Designing a minibinder against ribosomal RNA large subunit methyltransferase H

The target is bacterial ribosomal RNA large subunit methyltransferase H.

Target sequence: MRIEIISIGKIKERSLRTLCENYSKRIRYYSPIDIVEVKEEKIQDKRRTIDILKREAVRLHRVVRPDIAVGLDIKGRRFSSEELAEFLMRRRSQGQKELQFIIGGPLGLAPEVLDRCAVRWSLSKLTFPHELARVLVLEQIYRAFTILRGESYHK

Starting binder, numbered separately: GDDAEPYARLLEMFEDAAEIASPELMEAVYKLFKKALKKLARKSGSNSDDYRRARRQLEEIFREHLENN

Folding the sequences together gives this model.
Amino acid sequence: MRIEIISIGKIKERSLRTLCENYSKRIRYYSPIDIVEVKEEKIQDKRRTIDILKREAVRLHRVVRPDIAVGLDIKGRRFSSEELAEFLMRRRSQGQKELQFIIGGPLGLAPEVLDRCAVRWSLSKLTFPHELARVLVLEQIYRAFTILRGESYHK
Amino acid sequence: GDDAEPYARLLEMFEDAAEIASPELMEAVYKLFKKALKKLARKSGSNSDDYRRARRQLEEIFREHLENN
């Protein structure tokens, strides 16, 4: 099963970028993975949050496929590492060819993007900075694969 | 809010990260949050007491994470 990470913006912090690259490389041992970076809107005026989210949503609609998309959302379902592993295994056993993880920018994901996602996943009760969220998502996916293989990374 | 609120928010984010991150990832996240605390201190003009207090708390959370994981 191919995994696609669709993220708004680039990682500016070098240490986080290196971590993302490292976890992506580790995940490729288990499953093909591609990272698609979608252009971020500049946040010059917070009063324009809805307009910024709409423009980001237009860009995301070009690459997001509703039936296979997992949207990151603070109001989404919390997964234990074991539950995420079971989720991946179930989708693979059902013959699903691709799975998308959608990560918003600093303002999160537009409601219309989240409404199209088959699943909504919450990392935490609090919204992390989007660059940190990307690293955490990749680490959790990697951990899930190690659980499926019975490997020692997960304790 | 006074000058301590932004530090409390960063510490809360770090605690949340500690709940889900592996020990390997936590060292890099800890370094990132130390840098963020220092940047906040320069930007806000806050005195060294609030910064020192927040840095000690960050280190305690990190140490406890390593001991429990």

Every structure and outcome here comes from a model's prediction, and none from an experiment.

Step 1. Problem: Would the I20L variant be expected to bind less well than the starting design? Solution: No, it is predicted to bind better. In the binder's first helix, I20 packs against the target's L123 and L136 and makes a backbone hydrogen bond to Q140. Leucine keeps all this and adds packing against the target's F128 and Q140, while the binder's S22 gains a backbone hydrogen bond to the target's E139. Branching farther from the backbone probably lets leucine fit this mostly hydrophobic patch better. I20L is carried forward.

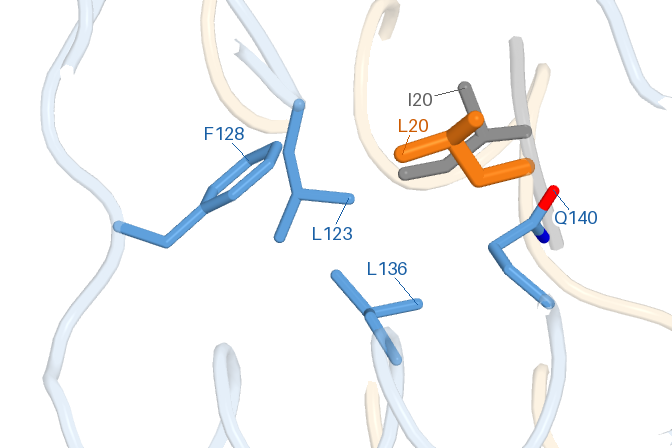
I20L beside target residues L123, F128, L136 and Q140, with the old side chain gray, the new one orange and the target's residues blue. Throughout, dashed lines are the polar contacts of just the one model drawn; the discussion ignores those that don't recur across predictions.

Step 2. Problem: Is the predicted effect of D16A/Y51L on affinity enhancing, neutral or detrimental? Solution: Neutral, so the pair is not kept. The binder's D16, in the first helix, hydrogen-bonds to the target's S124 and rests against S124 and F128. Alanine retains only the F128 contact, and the binder's E12 also leaves the target's L126. Position 51, in the third helix, has no lasting contact with either side chain. The bond to S124 appears dispensable.

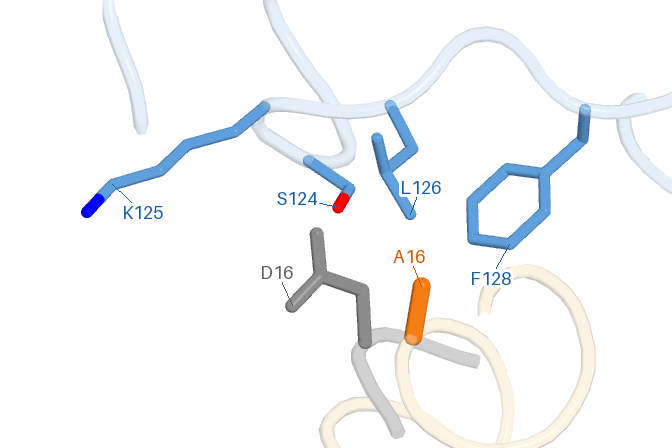
D16A with target residues S124, K125, L126 and F128.

Step 3. Problem: Does D16L/L25E bring stronger predicted binding than the best design so far? Solution: No, modelled binding weakens sharply, and the variant cannot be placed reliably on the target. L25, in the binder's second helix, normally lies against the target's L19, V135 and E139. Glutamate would put a negative charge between hydrophobic side chains and another acid, a plausible cause. However, D16L also brings a greasy group beside the target's S124, and the effects cannot be separated.

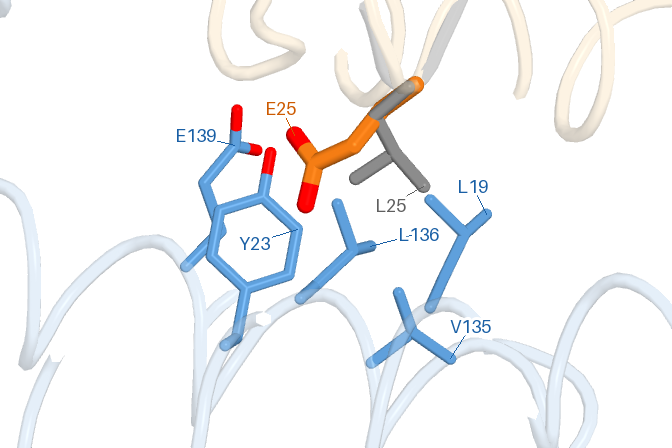
L25E, overlaid on the earlier design's pose, with target residues L19, V135 and E139.

Step 4. Problem: Does L20N/L25M improve the modelled fit to the target? Solution: No, predicted binding is far worse, with no dependable binding mode. Asparagine puts a short polar amide where the binder's L20 meets the target's L123, F128 and L136. Methionine keeps position 25 hydrophobic but changes its shape. L20N is chemically the harsher mutation, though either could contribute.

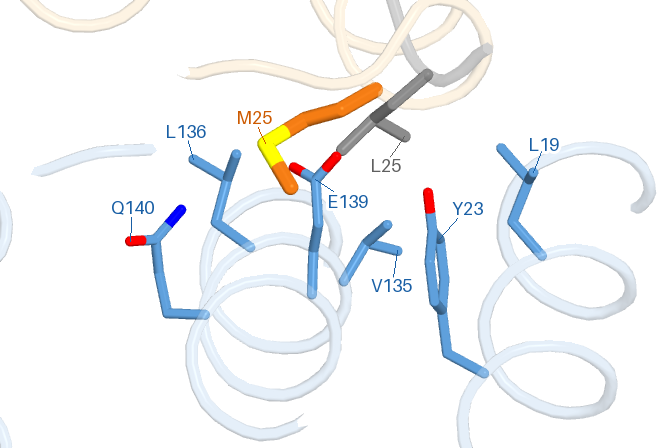
L25M, overlaid on the earlier design's pose, with target residues L19, V135 and E139.

Step 5. Problem: If A17Y/S22T were made, would predicted binding suffer? Solution: Yes, severely, and the model finds no convincing complex. The binder's A17 sits against the target's F128, where a tyrosine ring may lack room. S22, in the loop after the first helix, hydrogen-bonds to the target's Y23, E139 and Y153. Threonine keeps the hydroxyl but adds a methyl that could disturb those bonds. Crowding at either site would fit the result.

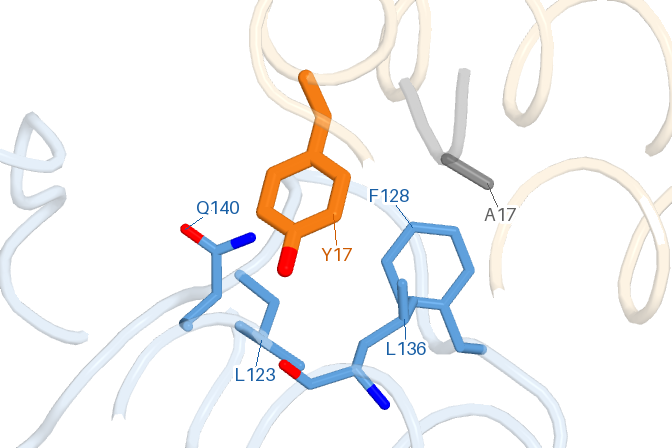
A17Y, overlaid on the earlier design's pose, with target residues L123, F128, L136 and Q140.

Step 6. Problem: Would L20D/S22I be expected to bind less well than the best design so far? Solution: Yes, much less well, and its position on the target is uncertain. Aspartate brings charge to the hydrophobic patch around the target's L123 and L136, while isoleucine removes the hydroxyl serving the target's Y23, E139 and Y153. Each site seems to receive the chemistry the other would suit, but the blame cannot be divided.

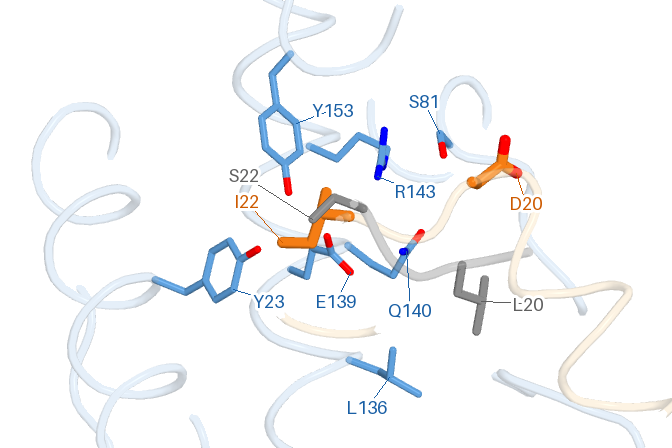
L20D/S22I, overlaid on the earlier design's pose, with target residues including Y23, L136, E139, Q140 and Y153.

Step 7. Problem: Is D16A/E27R predicted to enhance affinity, harm it or leave it alone? Solution: Enhance it, and both mutations are carried forward. As in step 2, the binder's A16 keeps the target's F128 and gives up S124, and the binder's E12 loses the target's L126. The binder's L32 now packs against the target's E13. Position 27, in the second helix, makes no persistent contact before or after, so the contacts hardly explain the gain. D16A was neutral alongside Y51L, which hints that the charge reversal at 27 helps, but neither mutation is tested alone.

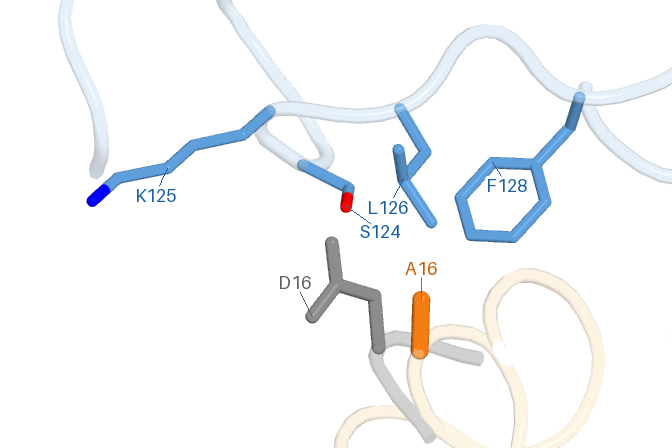
D16A with target residues S124, K125, L126 and F128.

Step 8. Problem: Does L20Q strengthen predicted binding? Solution: No, modelled binding weakens greatly, and no trustworthy pose emerges. Glutamine is roughly leucine's size, but offers a polar tip to the target's L123, F128 and L136. This single mutation isolates position 20 and suggests that it needs a hydrophobic side chain, in keeping with the asparagine and aspartate variants of steps 4 and 6.

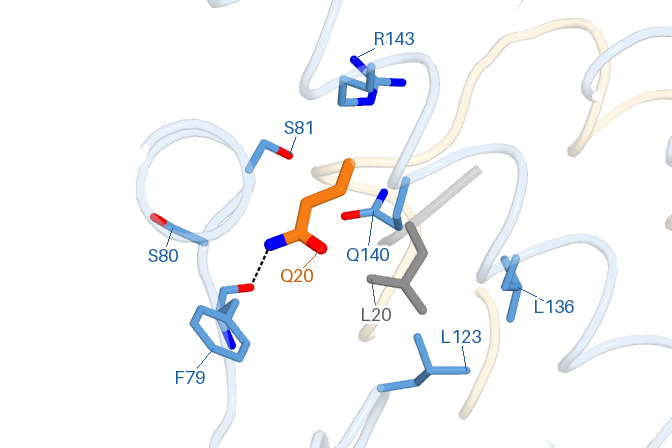
L20Q with target residues including L123, L136, Q140 and R143.

Step 9. Problem: Does A16N/E24Q make the modelled interface more complementary? Solution: No, predicted binding falls steeply, and the binder has no clear placement. Asparagine adds a polar group where the binder's A16 touches the target's F128. Glutamine removes the charge with which E24, early in the second helix, forms a salt bridge to the target's R26. Both mutations look mild, and the earlier contacts do not reveal why the loss is so large.

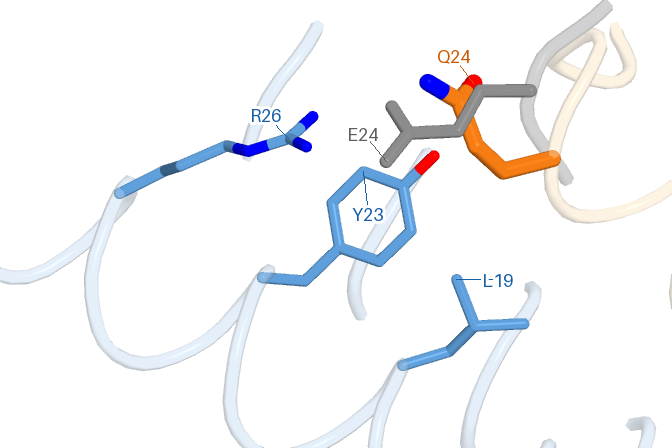
E24Q, overlaid on the earlier design's pose, with target residues L19, Y23 and R26.

Step 10. Problem: Would M13T/K35R hurt predicted binding? Solution: No, it holds steady, and the pair is not kept. M13, in the binder's first helix, lies against the target's F128 and P129, whereas the shorter threonine reaches only F128. In the second helix, K35 just grazes the target's E13, and arginine forms a salt bridge with it. A loss and a gain may cancel, or both may matter little.

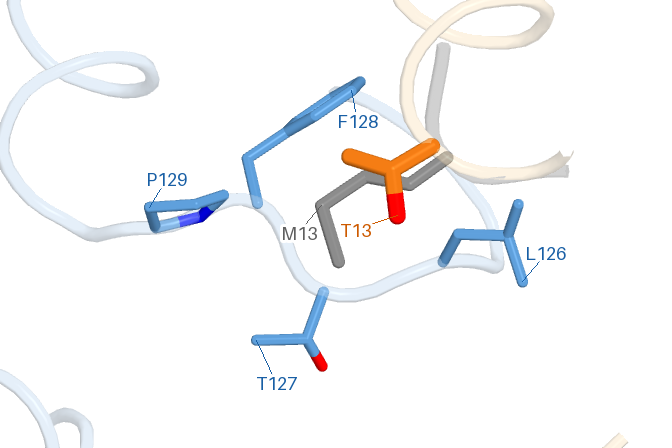
M13T with target residues L126, T127, F128 and P129.

Step 11. Problem: Would L32P be expected to bind more weakly than the best design so far? Solution: No, about as well, and it is not adopted. The binder's L32 packs against the target's E13 and L16, and proline holds on to neither. Elsewhere, the binder's E24 picks up the target's L19 and its L25 picks up L136, while its S22 stops packing on the target's Y153. Proline usually strains a helix, so the tolerance is surprising. A small shift of the binder may compensate.

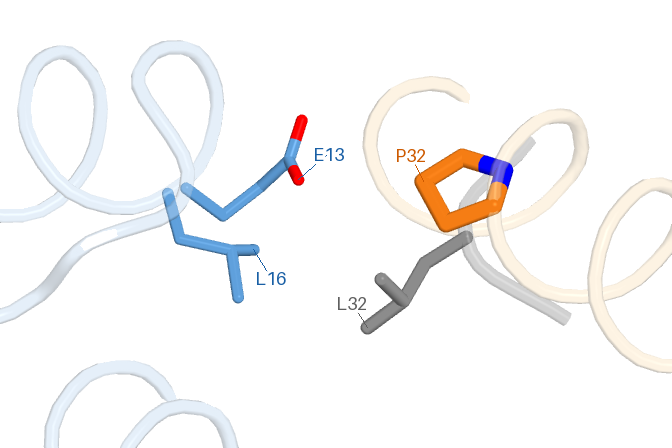
L32P with target residues E13 and L16.

Step 12. Problem: How does E24L classify in predicted affinity: enhancing, neutral or detrimental? Solution: Neutral, so E24 stays. The binder's salt bridge to the target's R26 gives way to leucine packing against the target's Y23 and R26. An aromatic ring and the long stem of an arginine both offer nonpolar surface, so a hydrophobic side chain is a reasonable partner. The charge pair does not seem essential.

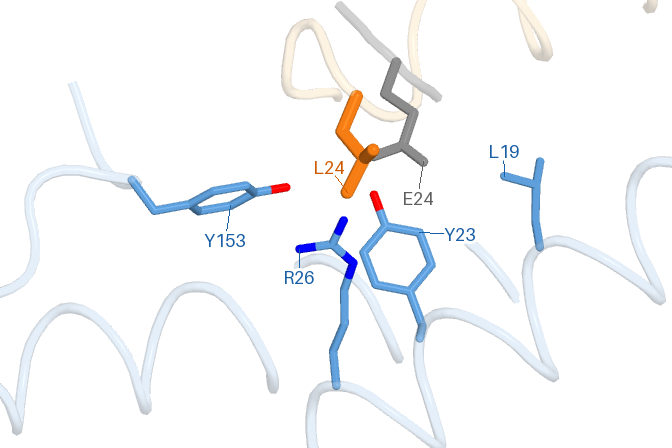
E24L with target residues L19, Y23, R26 and Y153.

Step 13. Problem: Does S22A/E24I give tighter predicted binding? Solution: No, it is modelled as far weaker, without a credible bound arrangement. Alanine deletes the hydroxyl through which the binder's S22 bonds to the target's E139 and Y153. Isoleucine removes the salt bridge to the target's R26, as leucine did harmlessly, but also branches right next to the backbone. The missing hydroxyl, the new shape or both could be responsible.

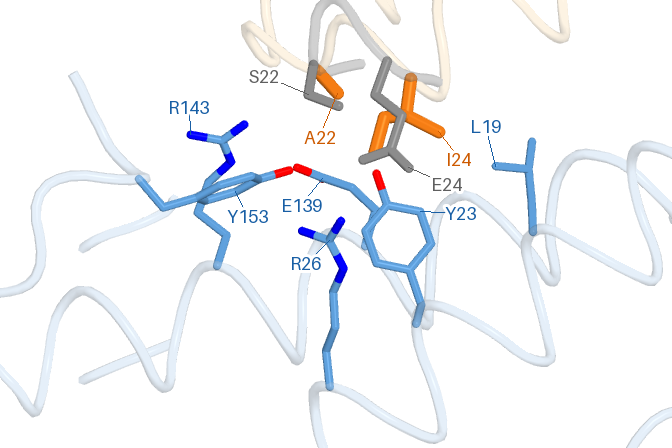
S22A/E24I with target residues including Y23, R26, E139 and Y153.

Step 14. Problem: Does L25Y improve the modelled match with the target's surface? Solution: No, predicted binding worsens drastically, and the model cannot settle on a complex. The space that the binder's L25 fills among the target's L19, V135 and E139 is probably too tight for a rigid aromatic ring. Glutamate and methionine here also appeared in much poorer variants, albeit with other mutations, so leucine's particular shape may matter as well as its hydrophobicity.

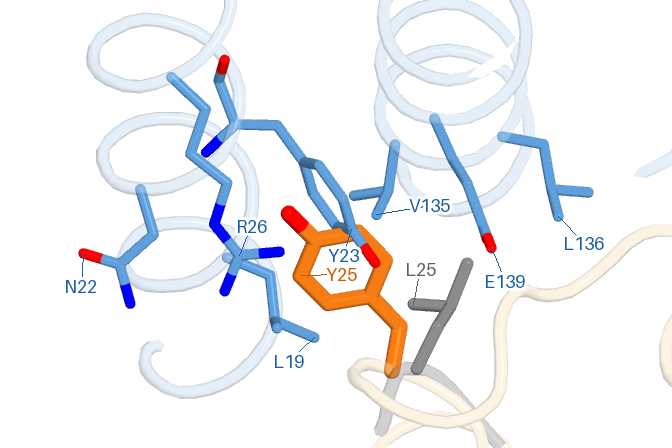
L25Y, overlaid on the earlier design's pose, with target residues including L19, Y23, V135 and E139.

Step 15. Problem: If E24V were made, would predicted binding suffer? Solution: Yes, badly, with no reliable pose. Losing the salt bridge to the target's R26 cannot be the whole reason, since E24L loses it too. Valine, like the isoleucine of step 13, branches at the beta carbon, which may crowd the start of the binder's second helix or shift the loop carrying S22. That inference does not cover glutamine in step 9, where A16N may be the cause.

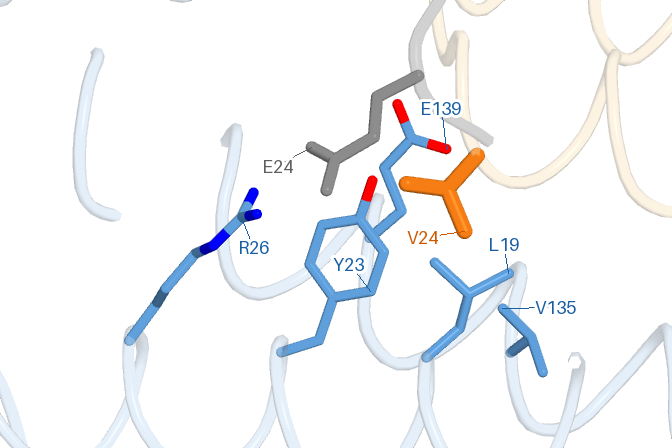
E24V, overlaid on the earlier design's pose, with target residues including L19, Y23 and R26.

Step 16. Problem: Would V29R be expected to bind less well than the best design so far? Solution: Yes, far less well, and its placement becomes doubtful. V29, in the binder's second helix, only brushes the target's L132. Arginine would likely force a long, charged side chain into this hydrophobic area. A residue that makes little contact may still have little room to grow.

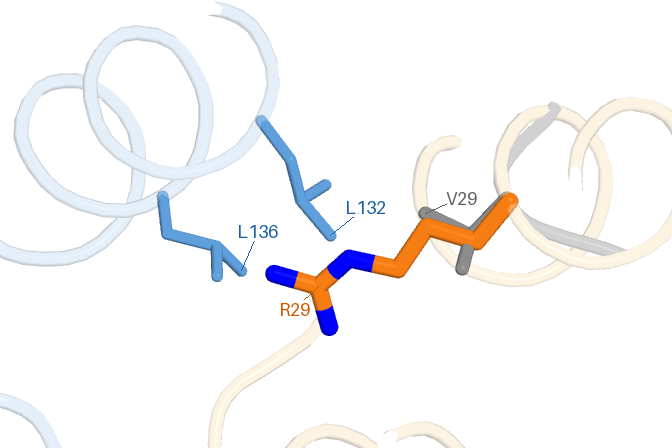
V29R, overlaid on the earlier design's pose, with target residues L132 and L136.

Step 17. Problem: Is the computed effect of A21E on affinity enhancing, neutral or detrimental? Solution: Strongly detrimental, and no well-defined complex remains. A21, in the binder's loop, sits at the edge of contact with the target's L136, E139 and R143. Glutamate could in principle pair with R143, but it would also approach an acid and a leucine. Repulsion and crowding probably outweigh any attraction.

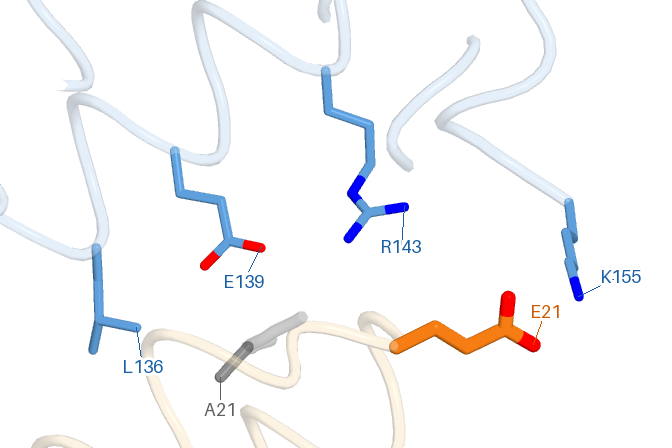
A21E, overlaid on the earlier design's pose, with target residues L136, E139, R143 and K155.

Step 18. Problem: Does E24A bring about stronger predicted binding? Solution: No, modelled binding about matches the best design so far, which stays unchanged. Alanine gives up the salt bridge to the target's R26 and makes no stable contact in its place, and the binder's S22 loses a hydrogen bond to the target's E139. Since alanine and leucine both sit comfortably in helices, their tolerance supports the idea that valine's problem is shape.

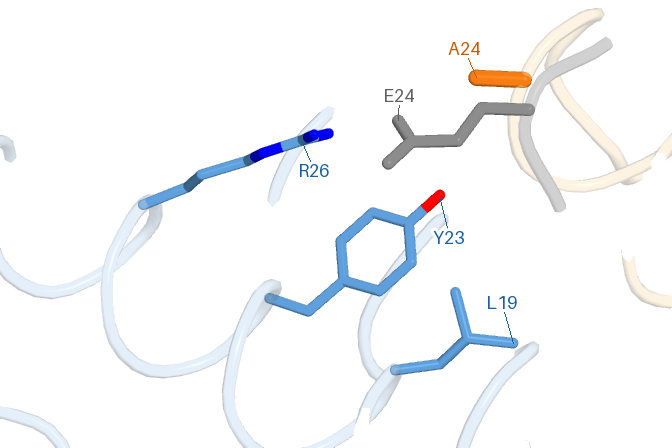
E24A with target residues L19, Y23 and R26.

Step 19. Problem: Does A28V improve modelled complementarity with the target? Solution: Yes, predicted binding improves, and the mutation is kept. A28, in the binder's second helix, scarcely reaches the target's L19. Valine packs against both S15 and L19 on the target's helix, probably filling a gap that alanine leaves open. The side chain that is so costly at position 24 suits this spot.

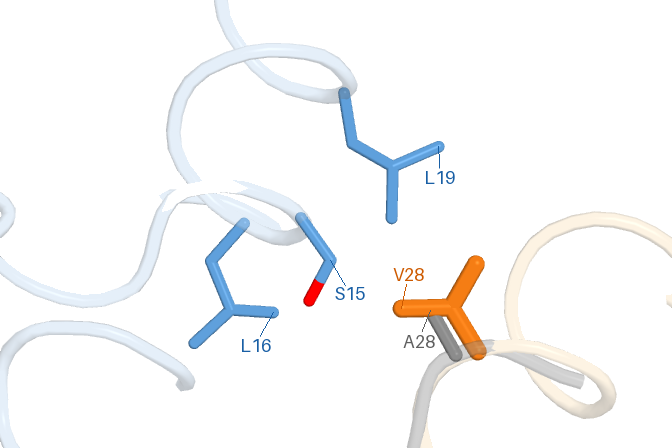
A28V with target residues S15, L16 and L19.

The best design overall carries D16A/I20L/E27R/A28V. It is predicted to bind far better than the starting design, and its interface is modelled with confidence.

Final binder: GDDAEPYARLLEMFEAAAELASPELMRVVYKLFKKALKKLARKSGSNSDDYRRARRQLEEIFREHLENN

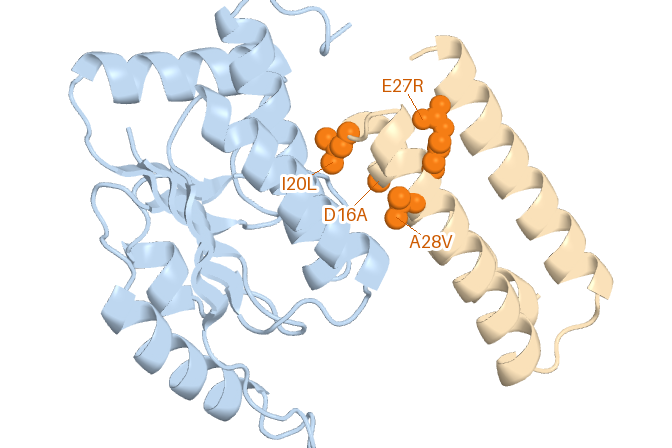
The whole final complex, with the target pale blue, the binder pale orange and the side chains that differ from the start as orange spheres.

What does this target want? The predictions favor closely fitted hydrophobic side chains: leucine at binder position 20 against the target's L123, F128 and L136, leucine at 25 against V135 and E139, and valine at 28 against S15 and L19. The binder's F33 also packs on the target's L132, though it is never varied. Between the helices, they favor a small residue at 21 and serine at 22, bonding to the target's Y23, E139 and Y153. Every replacement of that serine fares poorly, but always in company with another mutation.

Other binder positions look more forgiving. Position 24 accepts glutamate, leucine or alanine, and positions 13, 32 and 35 tolerate the changes tried. Alanine at 16 and arginine at 27 are favored as a pair, for reasons that remain unclear.

The predictions argue against polar side chains at 20, an aromatic ring at 25, beta branching at 24, glutamate at 21 and arginine at 29. Paired mutations also counsel caution with bulk at 17, charge at 25, and leucine or asparagine at 16.